# Reading a minibinder interface on indole-3-glycerol phosphate synthase

A tryptophan in a surface loop was the most distinctive residue of this site on indole-3-glycerol phosphate synthase from Rhodospirillaceae. The site also included a helix rich in charged residues and a loop bearing a phenylalanine and two isoleucines. A 91-residue minibinder lay across them on two helices. Every structure here was computed, and every binding outcome was judged from those predictions rather than measured.

Target sequence: MTILSNRLKPICDRRAEDVVAGKAQRSLSDIEREIANLPPTRGFTRAVTEPGALRVIAEIKRASPSAGTIRADSDPVAIALSYEAAGASALSILTEPHWFHGVDAELQAARAQVTIPVLRKDFIVDPWQVAETRLMADACLLIVAVLGESTADYLAQARSYGLDALVEVHDEAEMDIALKAGAELIGVNNRDLTTFIIDLANAERLRPRVPPGIGFVAESGLETPEDFARMRSIDAQAVLVGSALMRAPEPGAQLRYLLGQ

Starting binder sequence: SGSSGFSSREELEREMRRLMRRLPHLMEAAEEIAEMMEVVAARAAASSSSSSAAERERLKEEMEWLKFLLQKVMEQIRQTLEELMELAAAS

Predicted structure:
């Protein structure tokens, strides 16, 4: 585990403790036996890299540290259905319980009601969580700032389960790690972990480093149709959008607006 | 007005818009950290009589880490506001 010097540290520390408790209840080999009996995933990478349009990964979260309770009485299943109806190519559902108040059962309930693939948006710090994610989702999130050079091993493990991975990077050094690891879908987070500045220029700066054949997703800071147009102009395959949708009175209607509908 | 190193009015206005977008995101980050600090404080209050020494020490470390992060974000806010004021004076 990389020593973190940013805002992810307290989140990752708590998740590491959750993993210890989880292993006591269900071993990695138990989970792997269950995986052997599952149908194939829904093809997250393919869905968000489909040619012809900028694709959207629409995010569901009830709360965040900054917003407090965003939608205390919202139904995640209803939001998932509204995102699918609005044209989302995939969902991202927060499952981190201590800071984002995510619930695995809510991801599972939403996934059961839609046909589009679902990313489990969480903080993977241990191989056990990659296997656990395969039980409930179509893709996992691998954060290079958390995993460092171990990213390659986690990615190989995800592939062995037929699980897609969104490999998240913040700068050139992390991008080099992701490319060396053989990532097929790279998410550039526009938030700098050390300065906390969100700037879409980060995605623009890093885009040229991603060769053809690897999916490019822009994350954070996407709030307006102009922001979407900006990401399309650099040939991003998809964007991941959360707070801009969840703050809106009707998240699905907001998504249609951002898509130009 | 004073020079800010920009070669045109258009460059000055573009830089001002960039900084104006940055400020709300920094304030959101500060709010995020403050809310995390409130969560840690609530956990510390709830655990004062029944939690292990290890849990109490972790909560203390989390609070100190969050205070450090908040200080960094507040410094970025201060620097952004100062730069905006300088650009506004130059316009």
């Amino acid at each position: 585990m990389t020593i973190l010097s940013n805002r992810l540290k307290p989140i990752c520390d708590r998740r590491a403790e959750d993993v210890v408790a989880g292993k006591a209840q269900r071993s990695l080999s138990d989970i792997e036996r269950e995986i052997a009996n599952l149908p194939p995933t829904r093809g997250f990478t393919r869905a968000v890299t489909e040619p012809g349009a900028l694709r959207v990964i629409a995010e569901i979260k009830r709360a965040s540290p900054s917003a407090g309770t965003i939608r205390a009485d919202s139904d995640p299943v209803a939001i998932a259905l509204s995102y699918e109806a609005a044209g989302a190519s995939a969902l991202s559902i927060l499952t981190e319980p201590h800071w984002f108040h995510g619930v695995d059962a809510e991801l599972q309930a939403a996934r059961a009601q839609v046909t589009i693939p679902v990313l489990r948006k969480d903080f993977i710090v241990d191989p056990w969580q990659v296997a656990e994610t395969r039980l409930m989702a179509d893709a996992c999130l691998l954060i290079v700032a958390v995993l460092g050079e171990s990213t390659a091993d986690y990615l190989a493990q995800a592939r062995s389960y037929g699980l897609d991975a969104l490999v998240e990077v913040h700068d050139e050094a992390e991008m080099d790690i992701a490319l060396k690891a053989g990532a097929e879908l790279i998410g550039v987070n526009n938030r700098d972990l050390t300065t906390f500045i969100i700037d879409l220029a980060n995605a623009e700066r890093l885009r040229p480093r991603v060769p053809p054949g690897i999916g490019f997703v822009a994350e954070s800071g996407l709030e307006t149709p102009e922001d979407f147009a900006r990401m399309r102009s650099i040939d991003a395959q998809a964007v991941l959008v959360g707070s801009a949708l969840m703050r809106a009175p009707e998240p699905g209607a907001q998504l249609r607006y951002l898509l130009g509908q | 007005s004073g020079s800010s190193g920009f070669s045109s009015r258009e460059e000055l206005e573009r830089e001002m818009r960039r900084l104006m977008r940055r400020l709300p995101h920094l304030m959101e980050a500060a709010e995020e950290i403050a809310e995390m600090m409130e969560v840690v404080a609530a956990r510390a209050a709830a655990s004062s009589s029944s939690s292990s020494a290890a849990e109490r020490e972790r909560l203390k470390e989390e609070m100190e880490w969050l205070k450090f992060l908040l200080q960094k974000v507040m410094e970025q806010i201060r620097q952004t506001l100062e730069e905006l004021m300088e650009l506004a004076a130059a316009s």

Each variant was made from the best design so far, called the baseline, and compared with it. All replacements were in the binder.

## The isoleucine pair and the charged edges

For R22L, predicted binding to the target was lower. R22, on binder helix 1, had rested against target I197, and with leucine there the binder could not be placed reliably. Leucine would ordinarily suit an isoleucine neighbor, so the old contact did not explain the loss.

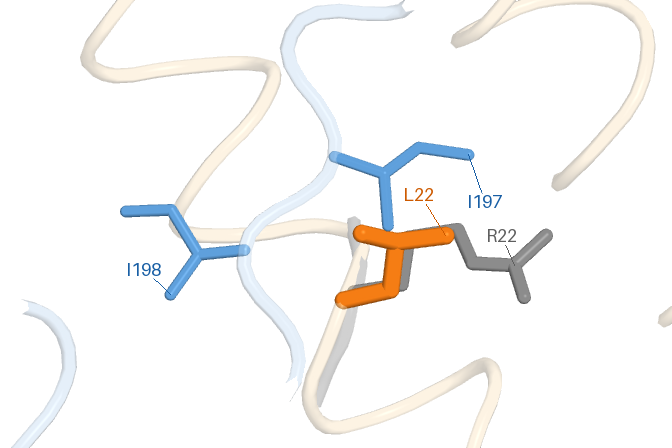
R22L laid onto the earlier pose, with the old side chain in gray, the new one in orange, and target I197 and I198 in blue. Dashes in these pictures mark polar contacts in a single prediction; some don't hold up in repeat predictions, and the text doesn't count them.

In simulations of the complex, the R58D variant bound far less favorably than the baseline. On binder helix 2, R58 had formed a salt bridge with target E17 while lying near the positive target R14. The variant had no dependable pose. Aspartate might have complemented R14, but it probably mattered more that a short, negative side chain could no longer pair with E17.

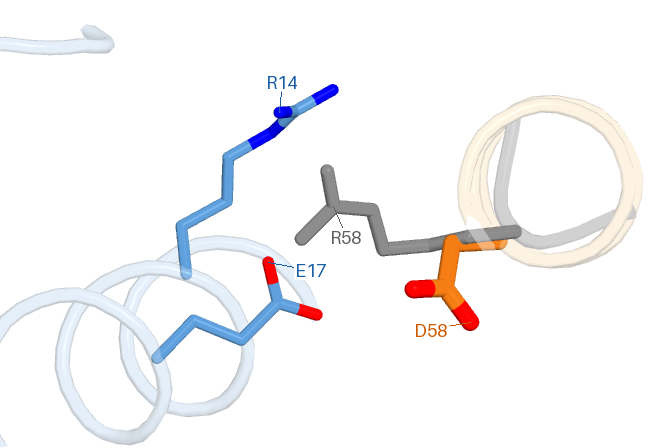
R58D laid onto the earlier pose, beside target R14 and E17.

The binder was changed by H25E, and predicted binding was impaired. H25, on helix 1, had lain against target I198, and the variant's placement was uncertain. Exchanging a ring for a carboxylate may have cost packing and brought negative charge too near target E223.

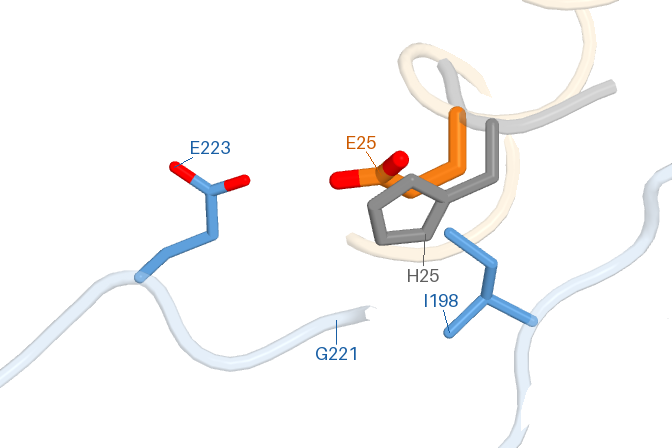
H25E with target I198, G221 and E223.

The R18N and E31W variant was predicted to leave the binder about as able to bind the target. On helix 1, N18 gave up the arginine's salt bridge with target D199, while W31 leaned on target S66, which glutamate had only grazed. Either both effects were small or they cancelled, and neither replacement was kept.

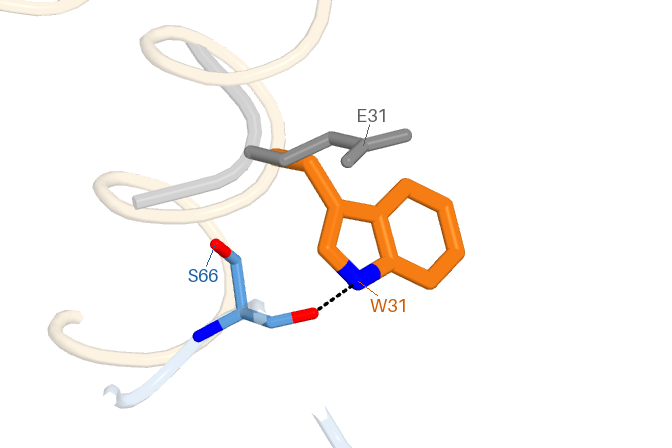
E31W beside target S66.

For E28K with R43L, both on helix 1, computed binding was much lower. Binder E28 had paired with target R247, and binder R43 had hydrogen-bonded to the backbone of target H98, despite lying near target R14. No convincing complex emerged. Lysine facing R247 was a plausible cause, although its effect could not be separated from that of R43L.

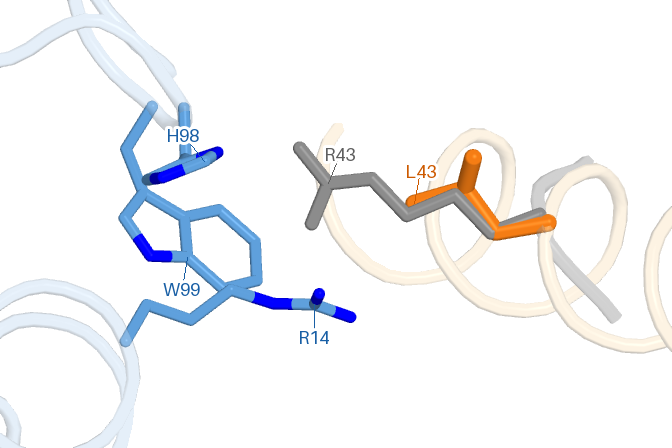
R43L laid onto the earlier pose, with target R14, H98 and W99.

In simulations, the R22Q and Q71A variant bound about as favorably as the baseline. Binder Q22 kept the contact with target I197 and added a hydrogen bond to the backbone of I198. Position 71, on helix 2, had no lasting target contact before or after. Elsewhere, binder R18 lost its salt bridge with target D199 and binder M36 left target P65, perhaps offsetting the new bond. The starting design remained the baseline.

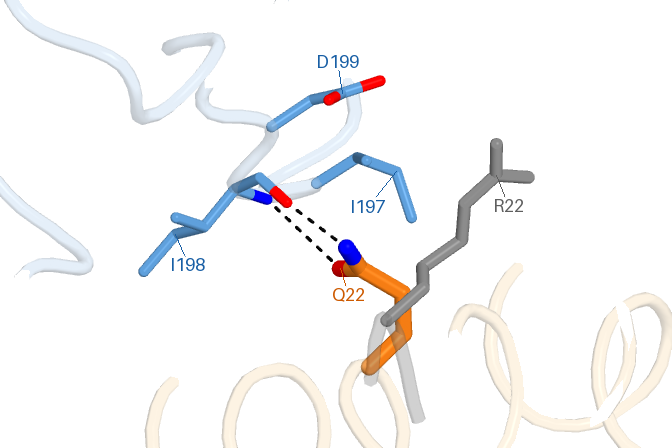
R22Q with target I197, I198 and D199.

## The two aromatic loops

The binder was changed by V39I, and predicted binding was enhanced. On helix 1, valine had made no consistent contact, whereas isoleucine reached target W99 and H101. Binder E62 also settled against W99, although binder M36 lost target P65. One extra carbon apparently let this side chain span the gap to the rings without adding a polar group. V39I entered the baseline.

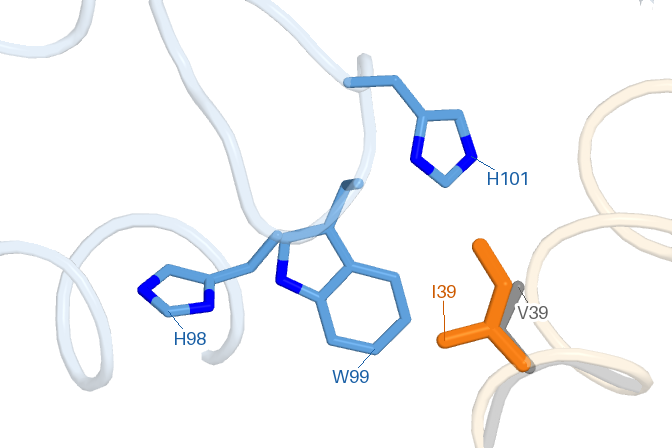
V39I with target H98, W99 and H101.

The I39P and V73E variant was predicted to leave the binder far less able to bind. Binder I39 had touched target W99 and H101, and V73, on helix 2, had touched target F196. The variant could not be positioned with confidence. Proline tends to break helices, and glutamate is costly to bury against a phenyl ring, so either could have been responsible.

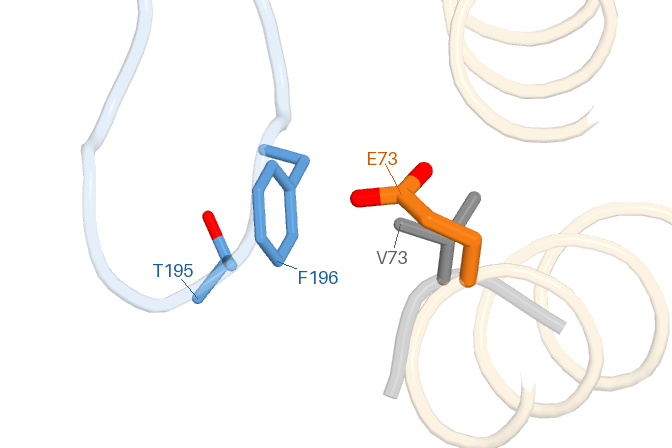
V73E laid onto the earlier pose, beside target T195 and F196.

For R22Q with L66V, modelled binding was higher, and both were carried forward. Binder Q22 again touched target I197 and bonded to the backbone of I198. On helix 2, the smaller V66 withdrew from target W99, while binder W65 gained contact with W99 and target I11. Binder E35 gained a hydrogen bond to target H101, though binder R18 and R21 lost their bonds to target D199 and G221, respectively. Valine may have made room for W65, but neither replacement was tested alone.

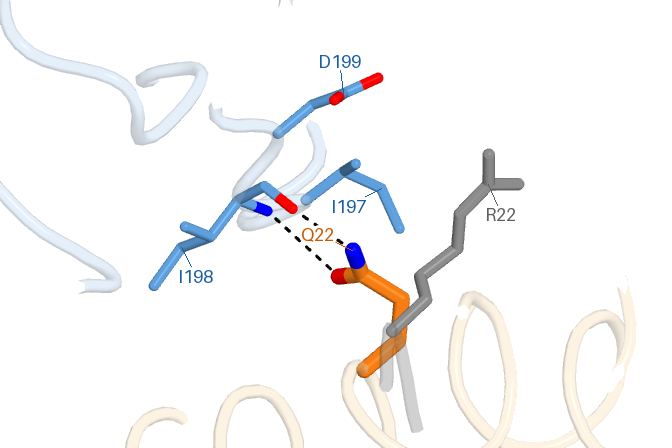
R22Q beside target I197, I198 and D199.

## Target arginines and their neighbors

In simulations, the E28R and R58T variant bound far less favorably than the baseline. Binder E28 had made a hydrogen bond to target S243 and a salt bridge with R247, while binder R58 had paired with target E17. No reliable arrangement was found. Both charge pairings were removed together, and the result agreed with the earlier losses involving these positions.

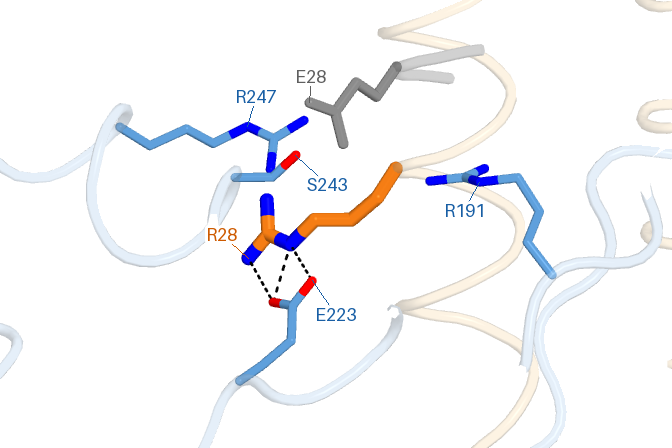
E28R with target R191, E223, S243 and R247.

The binder was changed by R43W and K72V, and an enhancement of computed binding followed. Binder W43 gave up the bond to the backbone of target H98 but lay against R14, H98 and W99. On helix 2, V72 packed against target F196, which lysine had only brushed, and binder R21 regained its bond to the backbone of target G221. Relief of repulsion near R14 and better nonpolar packing may each have helped. Both replacements joined the baseline.

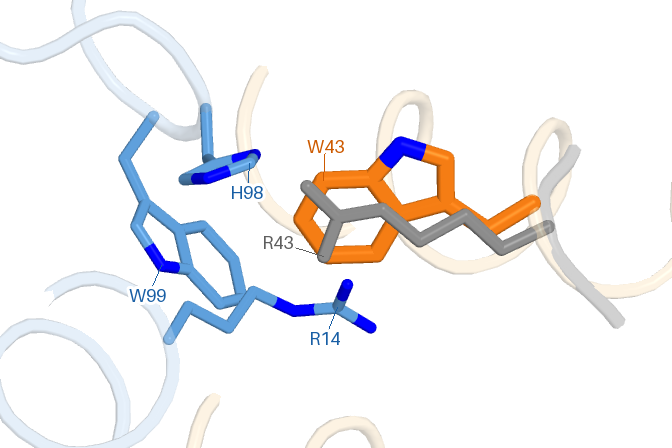
R43W with target R14, H98 and W99.

## Around the target tryptophan

The M36Q variant was predicted to leave the binder much less able to bind. M36, on helix 1, had rested on target W99, and glutamine left the complex without a trustworthy pose. The two side chains are similar in length, which suggested that this spot needed methionine's nonpolar surface and could not satisfy an amide.

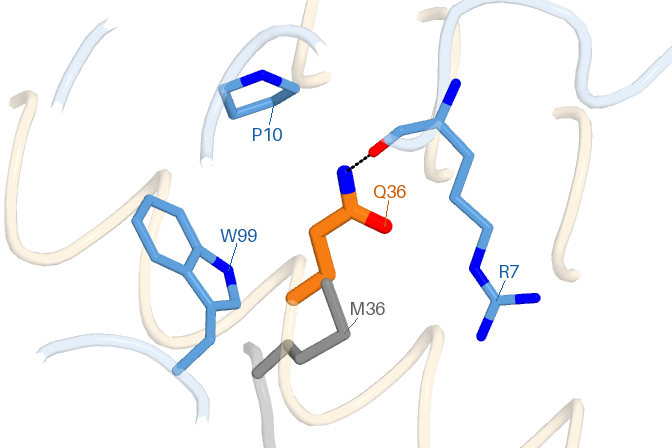
M36Q with target R7, P10 and W99.

For E35V with L59I, predicted binding was much lower. In the baseline, E35 on helix 1 had only skimmed target S64 and P65, and L59 on helix 2 had scarcely reached target R14. Such light contacts did not explain why the binder's placement became uncertain. Both new residues branch at the beta carbon, which might have strained the helices.

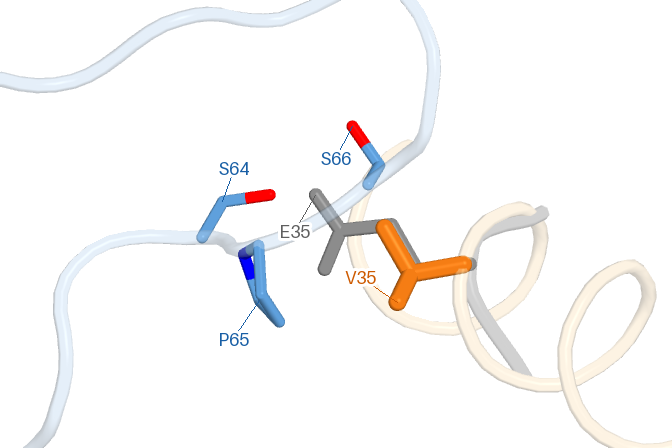
E35V laid onto the earlier pose, with target S64, P65 and S66.

In simulations, the W65S variant bound far less favorably than the baseline. W65, on helix 2, had hydrogen-bonded to the backbone of target N6 and R7 and nestled among R7, P10, I11 and W99. Serine managed only a glancing contact with P10. Binder I39 also lost target H101, and binder E62 lost W99. New contacts, including a salt bridge from binder E32 to target R7, apparently could not make up for a large ring joining two parts of the site.

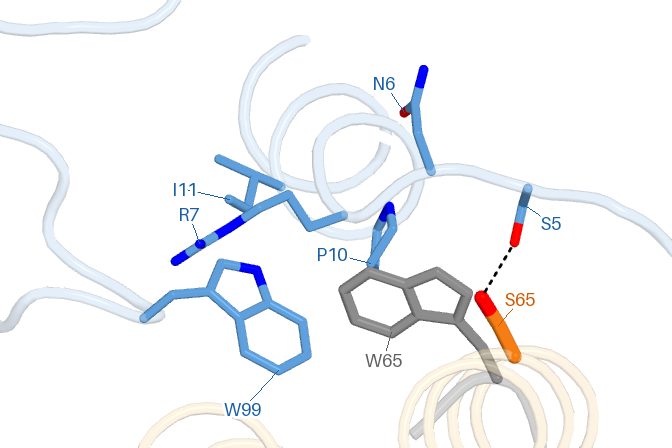
W65S with target S5, N6, R7, P10, I11 and W99.

## The phenylalanine and the serine-proline loop

The binder was changed by V73A, with essentially no net effect on predicted binding. Alanine still touched target F196, so a smaller nonpolar side chain seemed sufficient at this position on helix 2. The baseline kept valine.

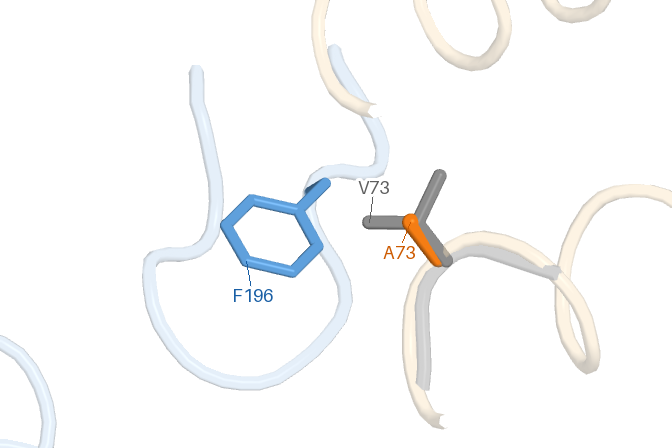
V73A beside target F196.

The E35F and F68E variant was predicted to leave the binder about as able to bind. Binder F35 gained packing against target P65 and H101. On helix 2, E68 lightly met target N6 and R7, where phenylalanine had made no regular contact. Binder R21 lost its bond to the backbone of target G221, possibly cancelling any gain. Glutamate thus appeared dispensable at position 35, but neither replacement was kept.

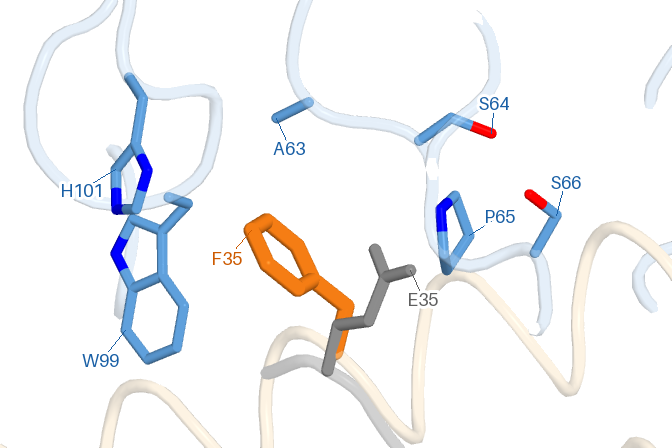
E35F with target A63, S64, P65, S66, W99 and H101.

## The interface as a whole

The best design carried R22Q, V39I, R43W, L66V and K72V. Its predicted binding was far better than that of the starting design, and its interface was modelled with confidence.

Final binder sequence: SGSSGFSSREELEREMRRLMRQLPHLMEAAEEIAEMMEIVAAWAAASSSSSSAAERERLKEEMEWVKFLLQVVMEQIRQTLEELMELAAAS

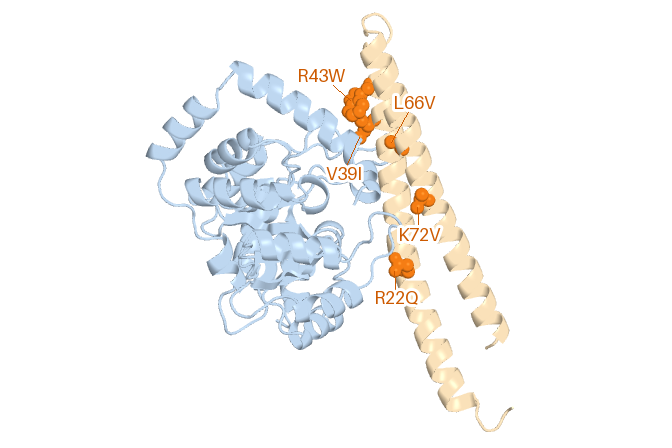
The final complex, with the target in pale blue, the binder in pale orange, and side chains that differ from the start as orange spheres.

The predictions favored nonpolar coverage of target W99 and F196. Around W99, single replacements supported methionine at binder position 36, isoleucine at 39 and tryptophan at 65. Tryptophan at 43 and valine at 66 were favored only as members of pairs. Target F196 was surrounded by binder L26, A29, I33, L69, V72 and V73, with alanine also tolerated at 73.

Around these patches, the models favored arginine at binder position 58 for target E17, histidine at 25 against target I198 and, on evidence from paired replacements, glutamate at 28 for target R247. Position 22 accepted arginine or glutamine, the latter reaching the target backbone. The predictions argued against leucine at 22, acids at 25 or 58, a polar amide at 36 and a small side chain at 65. With less certainty, they also discouraged positive charge at 28, proline within helix 1 and a carboxylate pressed against target F196.